User: The target is the ribonuclease VapC from Actinomycetota. What is the site like where my 73-residue minibinder sits?

Target sequence: MTVVVDTNVVLAALDPHDEEHARALAWYDLVDEDLVTTPLAVAEMDYLVARRSGRPGTQLLMTDLEAGALQVRWWATAMIETLAIARRWPELGLTDASLLALAPVVRTDRIATFDRRHFDAPRTADGDHFTLLP

Starting binder: DDDDEEAEEAIRALKEVLKNIDKSDPFYKALLRLLRMYPKFKKGGDKSSEYYAILIAFAIRRAIRRYRRAQRQ

Predicted starting complex, target first:
Amino acid sequence: MTVVVDTNVVLAALDPHDEEHARALAWYDLVDEDLVTTPLAVAEMDYLVARRSGRPGTQLLMTDLEAGALQVRWWATAMIETLAIARRWPELGLTDASLLALAPVVRTDRIATFDRRHFDAPRTADGDHFTLLP
Amino acid sequence: DDDDEEAEEAIRALKEVLKNIDKSDPFYKALLRLLRMYPKFKKGGDKSSEYYAILIAFAIRRAIRRYRRAQRQ
Repeated sequence: MTVVVDTNVVLAALDPHDEEHARALAWYDLVDEDLVTTPLAVAEMDYLVARRSGRPGTQLLMTDLEAGALQVRWWATAMIETLAIARRWPELGLTDASLLALAPVVRTDRIATFDRRHFDAPRTADGDHFTLLP
Repeated sequence: DDDDEEAEEAIRALKEVLKNIDKSDPFYKALLRLLRMYPKFKKGGDKSSEYYAILIAFAIRRAIRRYRRAQRQ
């Protein structure tokens, strides 16, 4: 099974001062599914982790990516599909829109995010709500 | 404490994986990097370095889980 992973979950898991740190780390430690994200989310993770935790934090992020604990996908029409979602849901940023574009590509309705408000209105291809984790 | 015990357990599990992994496997380098990172931060002598060592131990657990999942596929 596959989970699409938002920036804020990874950031929380890697930053001991994040108010969601314990919850994110516990979920991230227990999850036994393929974790996928987009290059836009990874760029955001890198920037924010570097600012909050410095080099030790970005070393952890790079190791998760290197070991495949967090996989990155960008397909040929990814940007066009991301823009279509961002135009339909103008309150989403491009990063969140890219995660929504990724979900049907990897055939999942499961998104790991603490930003529930942004993911409540969009729907899966079947018309259902996304399952928001943790 | 419980976090230190879990970290040492993760290190032991990583060493067992490294004994059996083909050194040409792309995961070998990632796993070896994690093993080398842990003692540098554990011996750092301050609370920040020690907590980072615990986070490395969790990263070790994630890497082992991913590697084992890849072997089953």

Expert: The site is largely helical. The target offers a nonpolar patch including Leu25, Pro56 and Leu60, several acidic side chains including Asp29, Asp32, Asp34, Asp64 and Glu66, and a helix end at Ala67. The binder covers it with its second and third helices. All structures and outcomes here come from a prediction model, so real binding may differ.

User: With the start as the working design, what about isoleucine in place of Arg62, tyrosine in place of Arg65 and lysine in place of Arg69?

Expert: On the binder's third helix, Arg62 pairs with target Asp64, Arg65 hydrogen-bonds to the backbone of target Asp29, and Arg69 pairs with target Asp32 and Asp34. This variant ranks far worse and cannot be placed reliably. Removing positive charge opposite an acidic surface is a plausible cause.

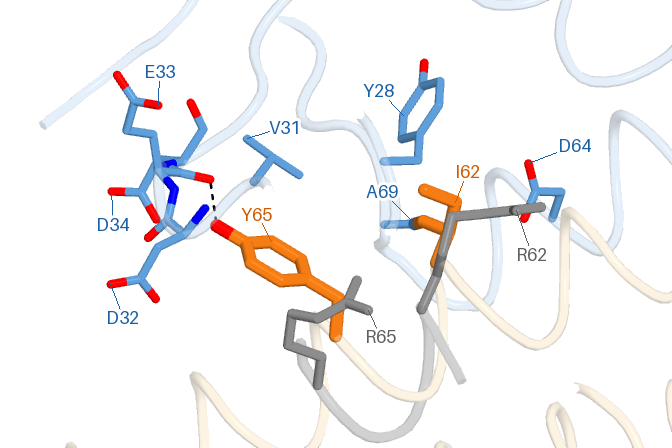
Tyrosine in place of Arg65 and isoleucine in place of Arg62 are shown near target Tyr28, Asp32 and Asp64, with old side chains gray, new ones orange and target residues blue. In every panel, a dashed line is a polar contact in that particular model; some don't hold up in repeat predictions, and the text doesn't count them.

User: What about only lysine in place of Arg62?

Expert: Besides its salt bridge, Arg62 rests against target Tyr28. Predicted affinity falls. Lysine still touches Tyr28 but trades the bridge for hydrogen bonds to the backbone of target Tyr28 and Val31, suggesting that charge alone cannot replace arginine's reach and shape.

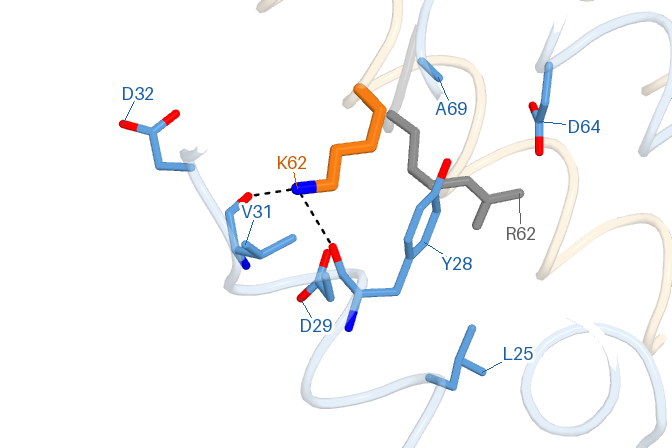
Lysine in place of Arg62 is shown with target Tyr28, Val31 and Asp64.

User: And histidine in place of Tyr51, isoleucine in place of Leu55 and threonine in place of Arg69?

Expert: Binder Tyr51 touches target Pro16 and His21, Leu55 lies against target Leu25 and Leu60, and Arg69 holds its aspartate pair. Predicted binding is weaker, with no dependable arrangement to inspect. Short, neutral threonine presumably loses the salt bridges, though the other substitutions may also matter.

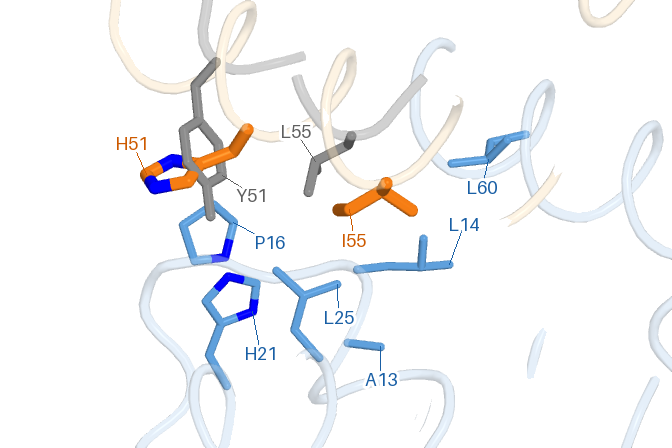
Isoleucine in place of Leu55 and histidine in place of Tyr51 appear with target Pro16, His21, Leu25 and Leu60.

User: How does tyrosine in place of Arg69 fare?

Expert: Arg69 lies along target Glu33 while bridging to the aspartates on either side. The substitution is predicted to be deleterious, and the binder's position becomes uncertain. An uncharged ring probably suits this acidic stretch poorly.

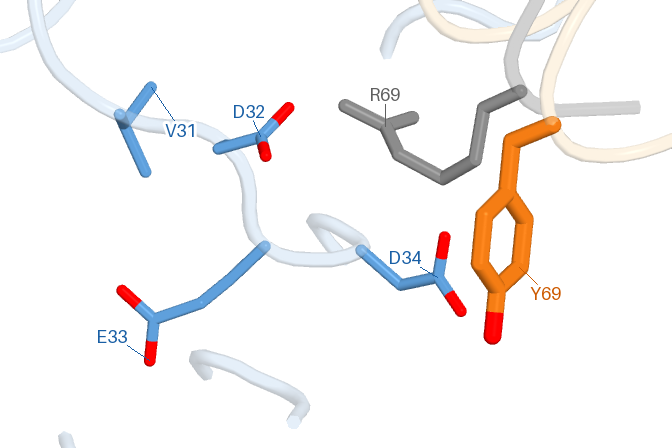
Tyrosine in place of Arg69 is drawn beside target Asp32, Glu33 and Asp34.

User: What about glutamine in place of Arg72?

Expert: Arg72, near the binder's C-terminus, has no consistent target contact in the working design. The change is predicted to be neutral and is not kept. Glutamine finds no lasting partner either, which likely explains the indifference.

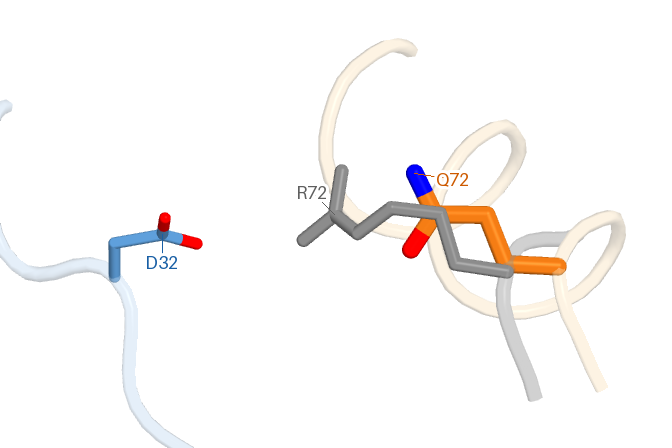
Glutamine in place of Arg72 is shown with target Asp32.

User: And leucine in place of Phe41 with proline in place of Arg66?

Expert: Phe41, on the binder's second helix, touches target Pro56, while Arg66 meets target Gly68 and Ala69 and hydrogen-bonds to the glycine's backbone. The variant ranks worse and has no trustworthy placement. Proline lacks the backbone hydrogen that a helix relies on and may distort the third helix, but its effect is not isolated.

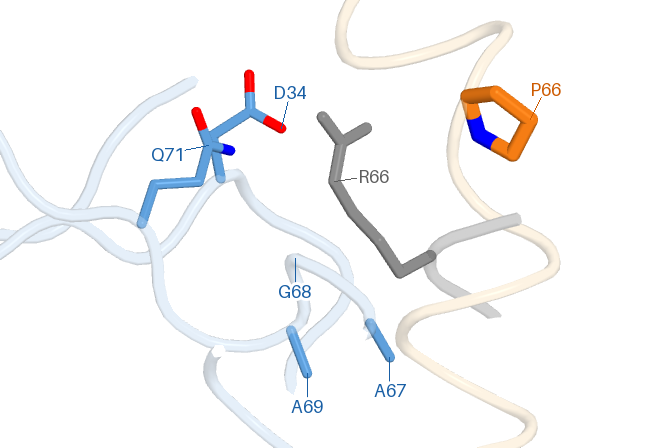
Proline in place of Arg66 is shown near target Ala67, Gly68 and Ala69, with the variant overlaid on the earlier pose.

User: What happens with histidine in place of Phe27 and glutamate in place of Tyr51?

Expert: Phe27, at the start of the second helix, leans on target Ala67, and Tyr51 touches target Pro16 and hydrogen-bonds to target His21. Predicted affinity rises sharply, and this becomes the working design. His27 keeps the Ala67 contact and adds hydrogen bonds to the backbone of target Glu66 and Ala67, while Glu51 retains only Pro16. A polar ring may satisfy backbone groups at the target's helix end as phenylalanine cannot, though either substitution could contribute.

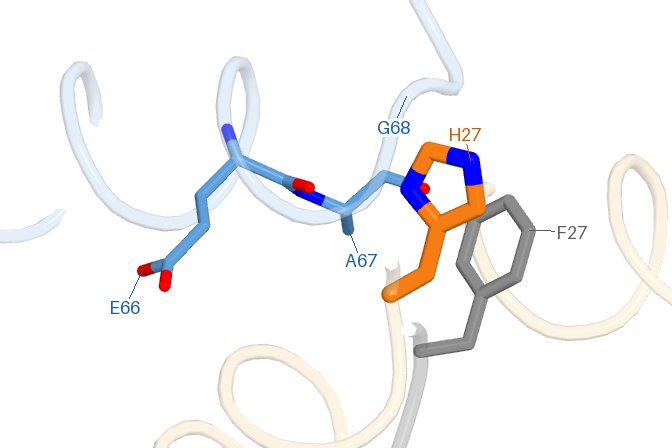
Histidine in place of Phe27 appears beside target Glu66, Ala67 and Gly68.

User: What about lysine in place of Pro26?

Expert: Pro26 sits in the binder loop just before His27, without a stable target contact. Predicted binding is much weaker. Lysine makes no stable contact either, but His27 loses its hydrogen bonds and packing. The rigid proline may hold its neighbour in position.

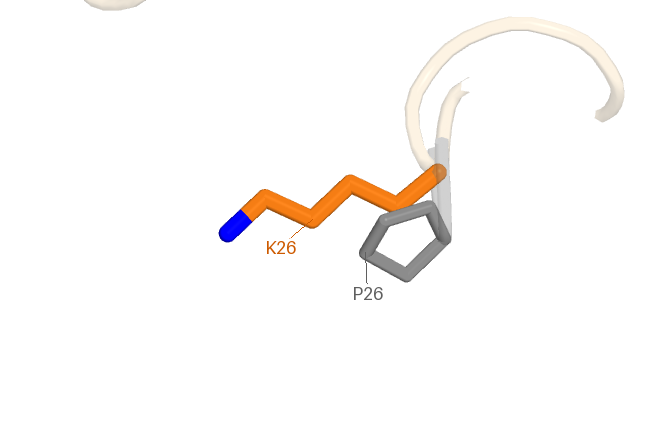
Lysine in place of Pro26 is shown with no target residue near enough to draw.

User: And aspartate in place of Glu51, glutamine in place of Arg62 and glycine in place of Ala63?

Expert: Glu51 touches target Pro16, Arg62 engages target Tyr28 and Asp64, and Ala63 grazes target Ala67 and Ala69. The variant ranks far worse. Asp51 keeps the proline contact, but Gln62 turns to target Asp29, binder Arg61 loses its bridge to that residue, and His27 loses its hydrogen bonds. Lost charge pairing and a helix loosened by glycine are both plausible causes.

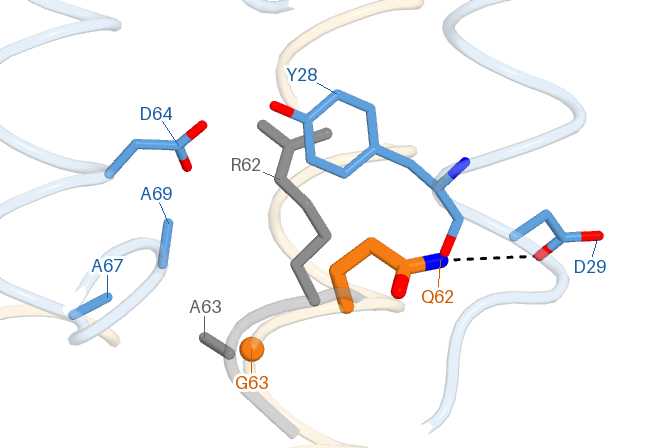
Glutamine in place of Arg62 and glycine in place of Ala63 appear with target Tyr28, Asp29, Asp64 and Ala67.

User: How about lysine in place of Arg61?

Expert: Arg61 forms a salt bridge from the third helix to target Asp29. Predicted binding is stronger, so Lys61 joins the working design. The bridge persists, and binder Glu51 gains a hydrogen bond to target His17. These contacts do not clearly explain the preference for lysine.

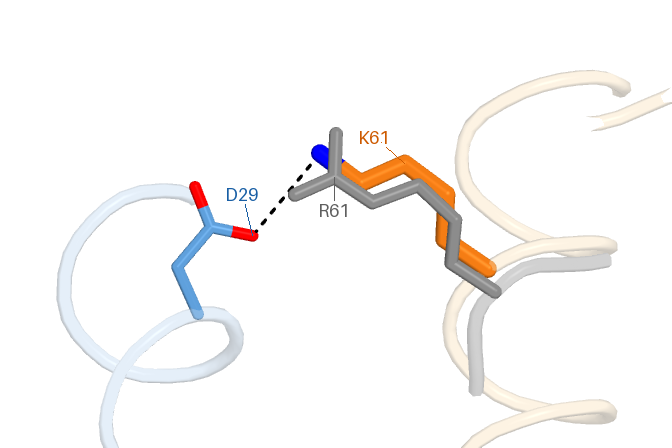
Lysine in place of Arg61 is drawn with target Asp29.

User: What about phenylalanine in place of His27, glutamate in place of Arg33 and lysine in place of Arg69?

Expert: His27 bonds to the target's helix end, Arg33 pairs with target Glu66, and Arg69 with target Asp32 and Asp34. Predicted affinity falls. Phe27 packs without hydrogen bonding, Glu33 loses the Glu66 bridge, and Lys69 keeps the bridge to Asp34 but not to Asp32. Any of these polar losses could be responsible.

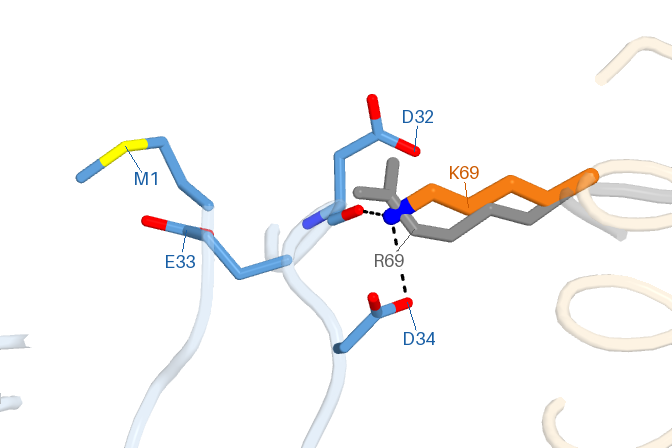
Lysine in place of Arg69 is shown beside target Asp32, Glu33 and Asp34.

User: And leucine in place of Ala30, aspartate in place of Ala59 and alanine in place of Arg62?

Expert: Ala30 nestles against target Glu66 and Ala67, Ala59 brushes target Leu60 and Asp64, and Arg62 pairs with that aspartate. The combination is predicted to be strongly deleterious. The binder shifts, His27 loses its contacts, and Asp59 sits close to target Asp64, now without its arginine partner. Charge repulsion and added bulk at position 30 may both hurt.

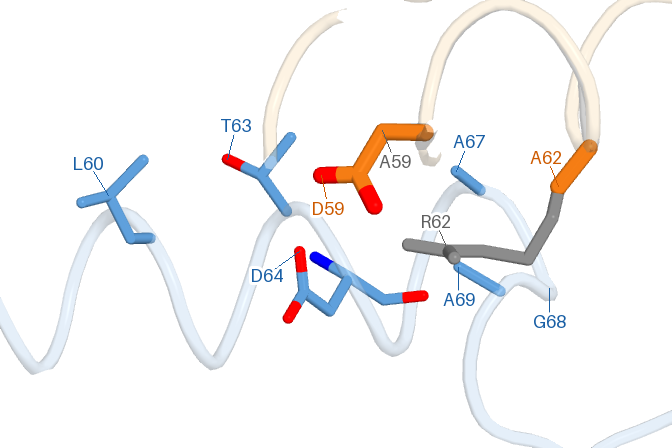
Alanine in place of Arg62 and aspartate in place of Ala59 appear near target Leu60, Asp64 and Ala69, with the old binder overlaid on the new pose.

User: What about glutamate in place of Pro39, tyrosine in place of Phe41 and lysine in place of Arg65?

Expert: Pro39 has no regular target partner, Phe41 touches target Pro56, and Arg65 bonds to the backbone of target Asp29 and Val31. The variant ranks better and becomes the working design. Lys65 also reaches the backbone of target Tyr28, Tyr41 only skims Pro56, and binder Ile56 takes over from Leu55 against target Leu60. Glu39 gains no partner, but removing proline may steady the second helix. That or the added backbone bonding could explain the gain.

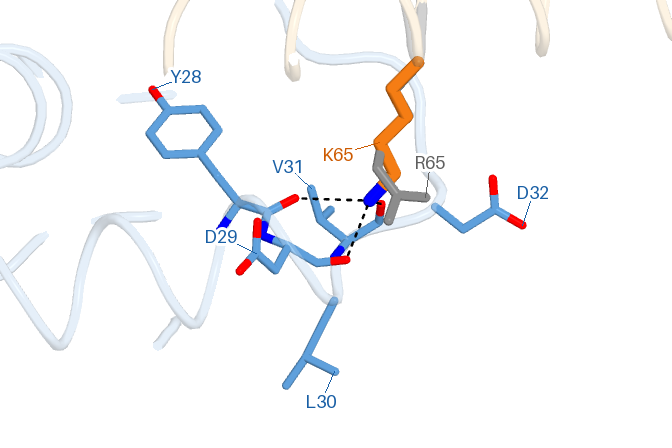
Lysine in place of Arg65 is drawn with target Tyr28, Asp29 and Val31.

User: How about leucine in place of Ala30 with lysine in place of Arg69?

Expert: Ala30 still meets target Glu66 and Ala67, and Arg69 spans target Asp32 to Asp34. Predicted affinity falls steeply. Leu30 keeps alanine's partners, but His27 loses its hold and Lys69 lacks the Asp32 salt bridge. Either loss might account for the drop.

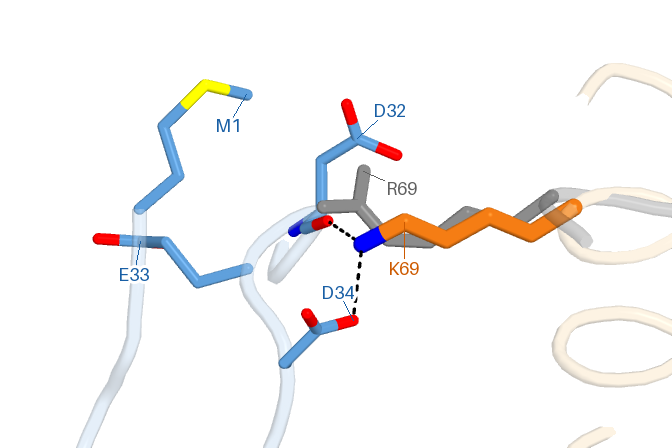
Lysine in place of Arg69 appears with target Asp32, Glu33 and Asp34.

User: And leucine in place of Ala30 alone?

Expert: Ala30 sits about a helical turn from His27, against the same target residues. This variant also ranks far worse, so leucine is sufficient for a large loss. It touches target Glu66 and Ala67 while His27 again lets go, suggesting that the larger side chain crowds the histidine away.

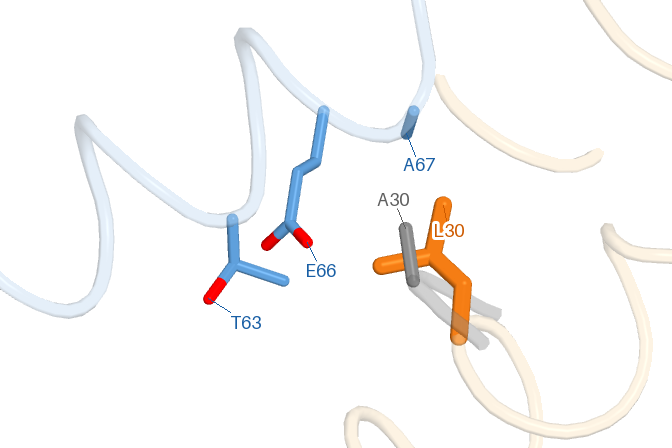
Leucine in place of Ala30 is shown with target Thr63, Glu66 and Ala67.

User: What about serine in place of Phe58 with lysine in place of Arg69?

Expert: Phe58 covers target Leu25, and Arg69 bridges to target Asp32 and Asp34. Predicted binding is weaker. Serine hardly reaches Leu25, lysine drops the Asp32 bridge, and His27 loses its contacts. Reduced nonpolar packing may contribute, but the two substitutions cannot be separated.

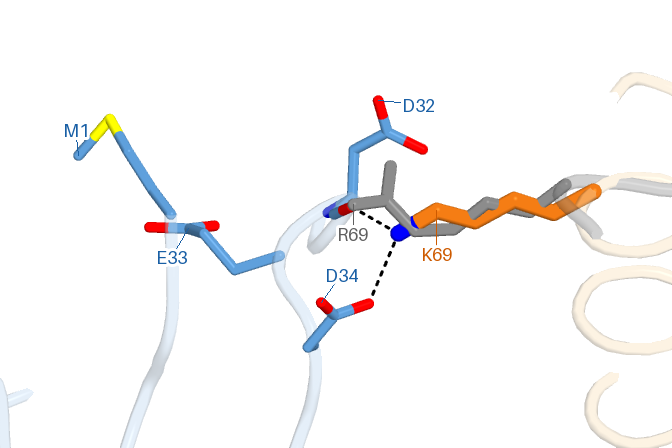
Lysine in place of Arg69 is drawn near target Asp32, Glu33 and Asp34.

User: Which design ranks best overall, and what does this target want from a binder?

Expert: The best carries His27, Glu39, Tyr41, Glu51, Lys61 and Lys65. It ranks far better than the start, and its interface is predicted with confidence.

Final binder: DDDDEEAEEAIRALKEVLKNIDKSDPHYKALLRLLRMYEKYKKGGDKSSEEYAILIAFAIKRAIKRYRRAQRQ

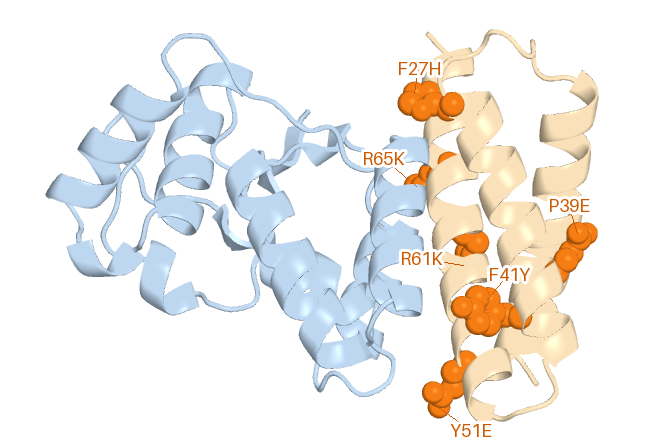
The whole final complex shows the target in pale blue and the binder in pale orange, with side chains that differ from the start as orange spheres.

The predictions favor a positively charged third helix facing the target's acidic residues: Lys61 at target Asp29, Arg62 at target Asp64, and Arg69 at target Asp32 and Asp34, with Lys65 and Arg66 bonding to target backbone. Lysine is preferred at 61 and arginine at 62. Every variant replacing Arg69 ranks worse, although lysine there appears only alongside other substitutions.

On the second helix, they favor a hydrogen-bonding histidine at 27 against the backbone of target Glu66 and Ala67, with proline just before it, a small alanine at 30, and Arg33 paired with Glu66. Binder Leu34, Met37, Tyr52, Leu55, Ile56 and Phe58 supply nonpolar packing, though none is varied alone.

The clearest things to avoid are bulk at 30, losing Pro26, and giving up the salt bridges of Arg62 or Arg69. Combined variants also argue, less firmly, against an acid at 59, a small polar residue at 58, and proline or glycine within the third helix.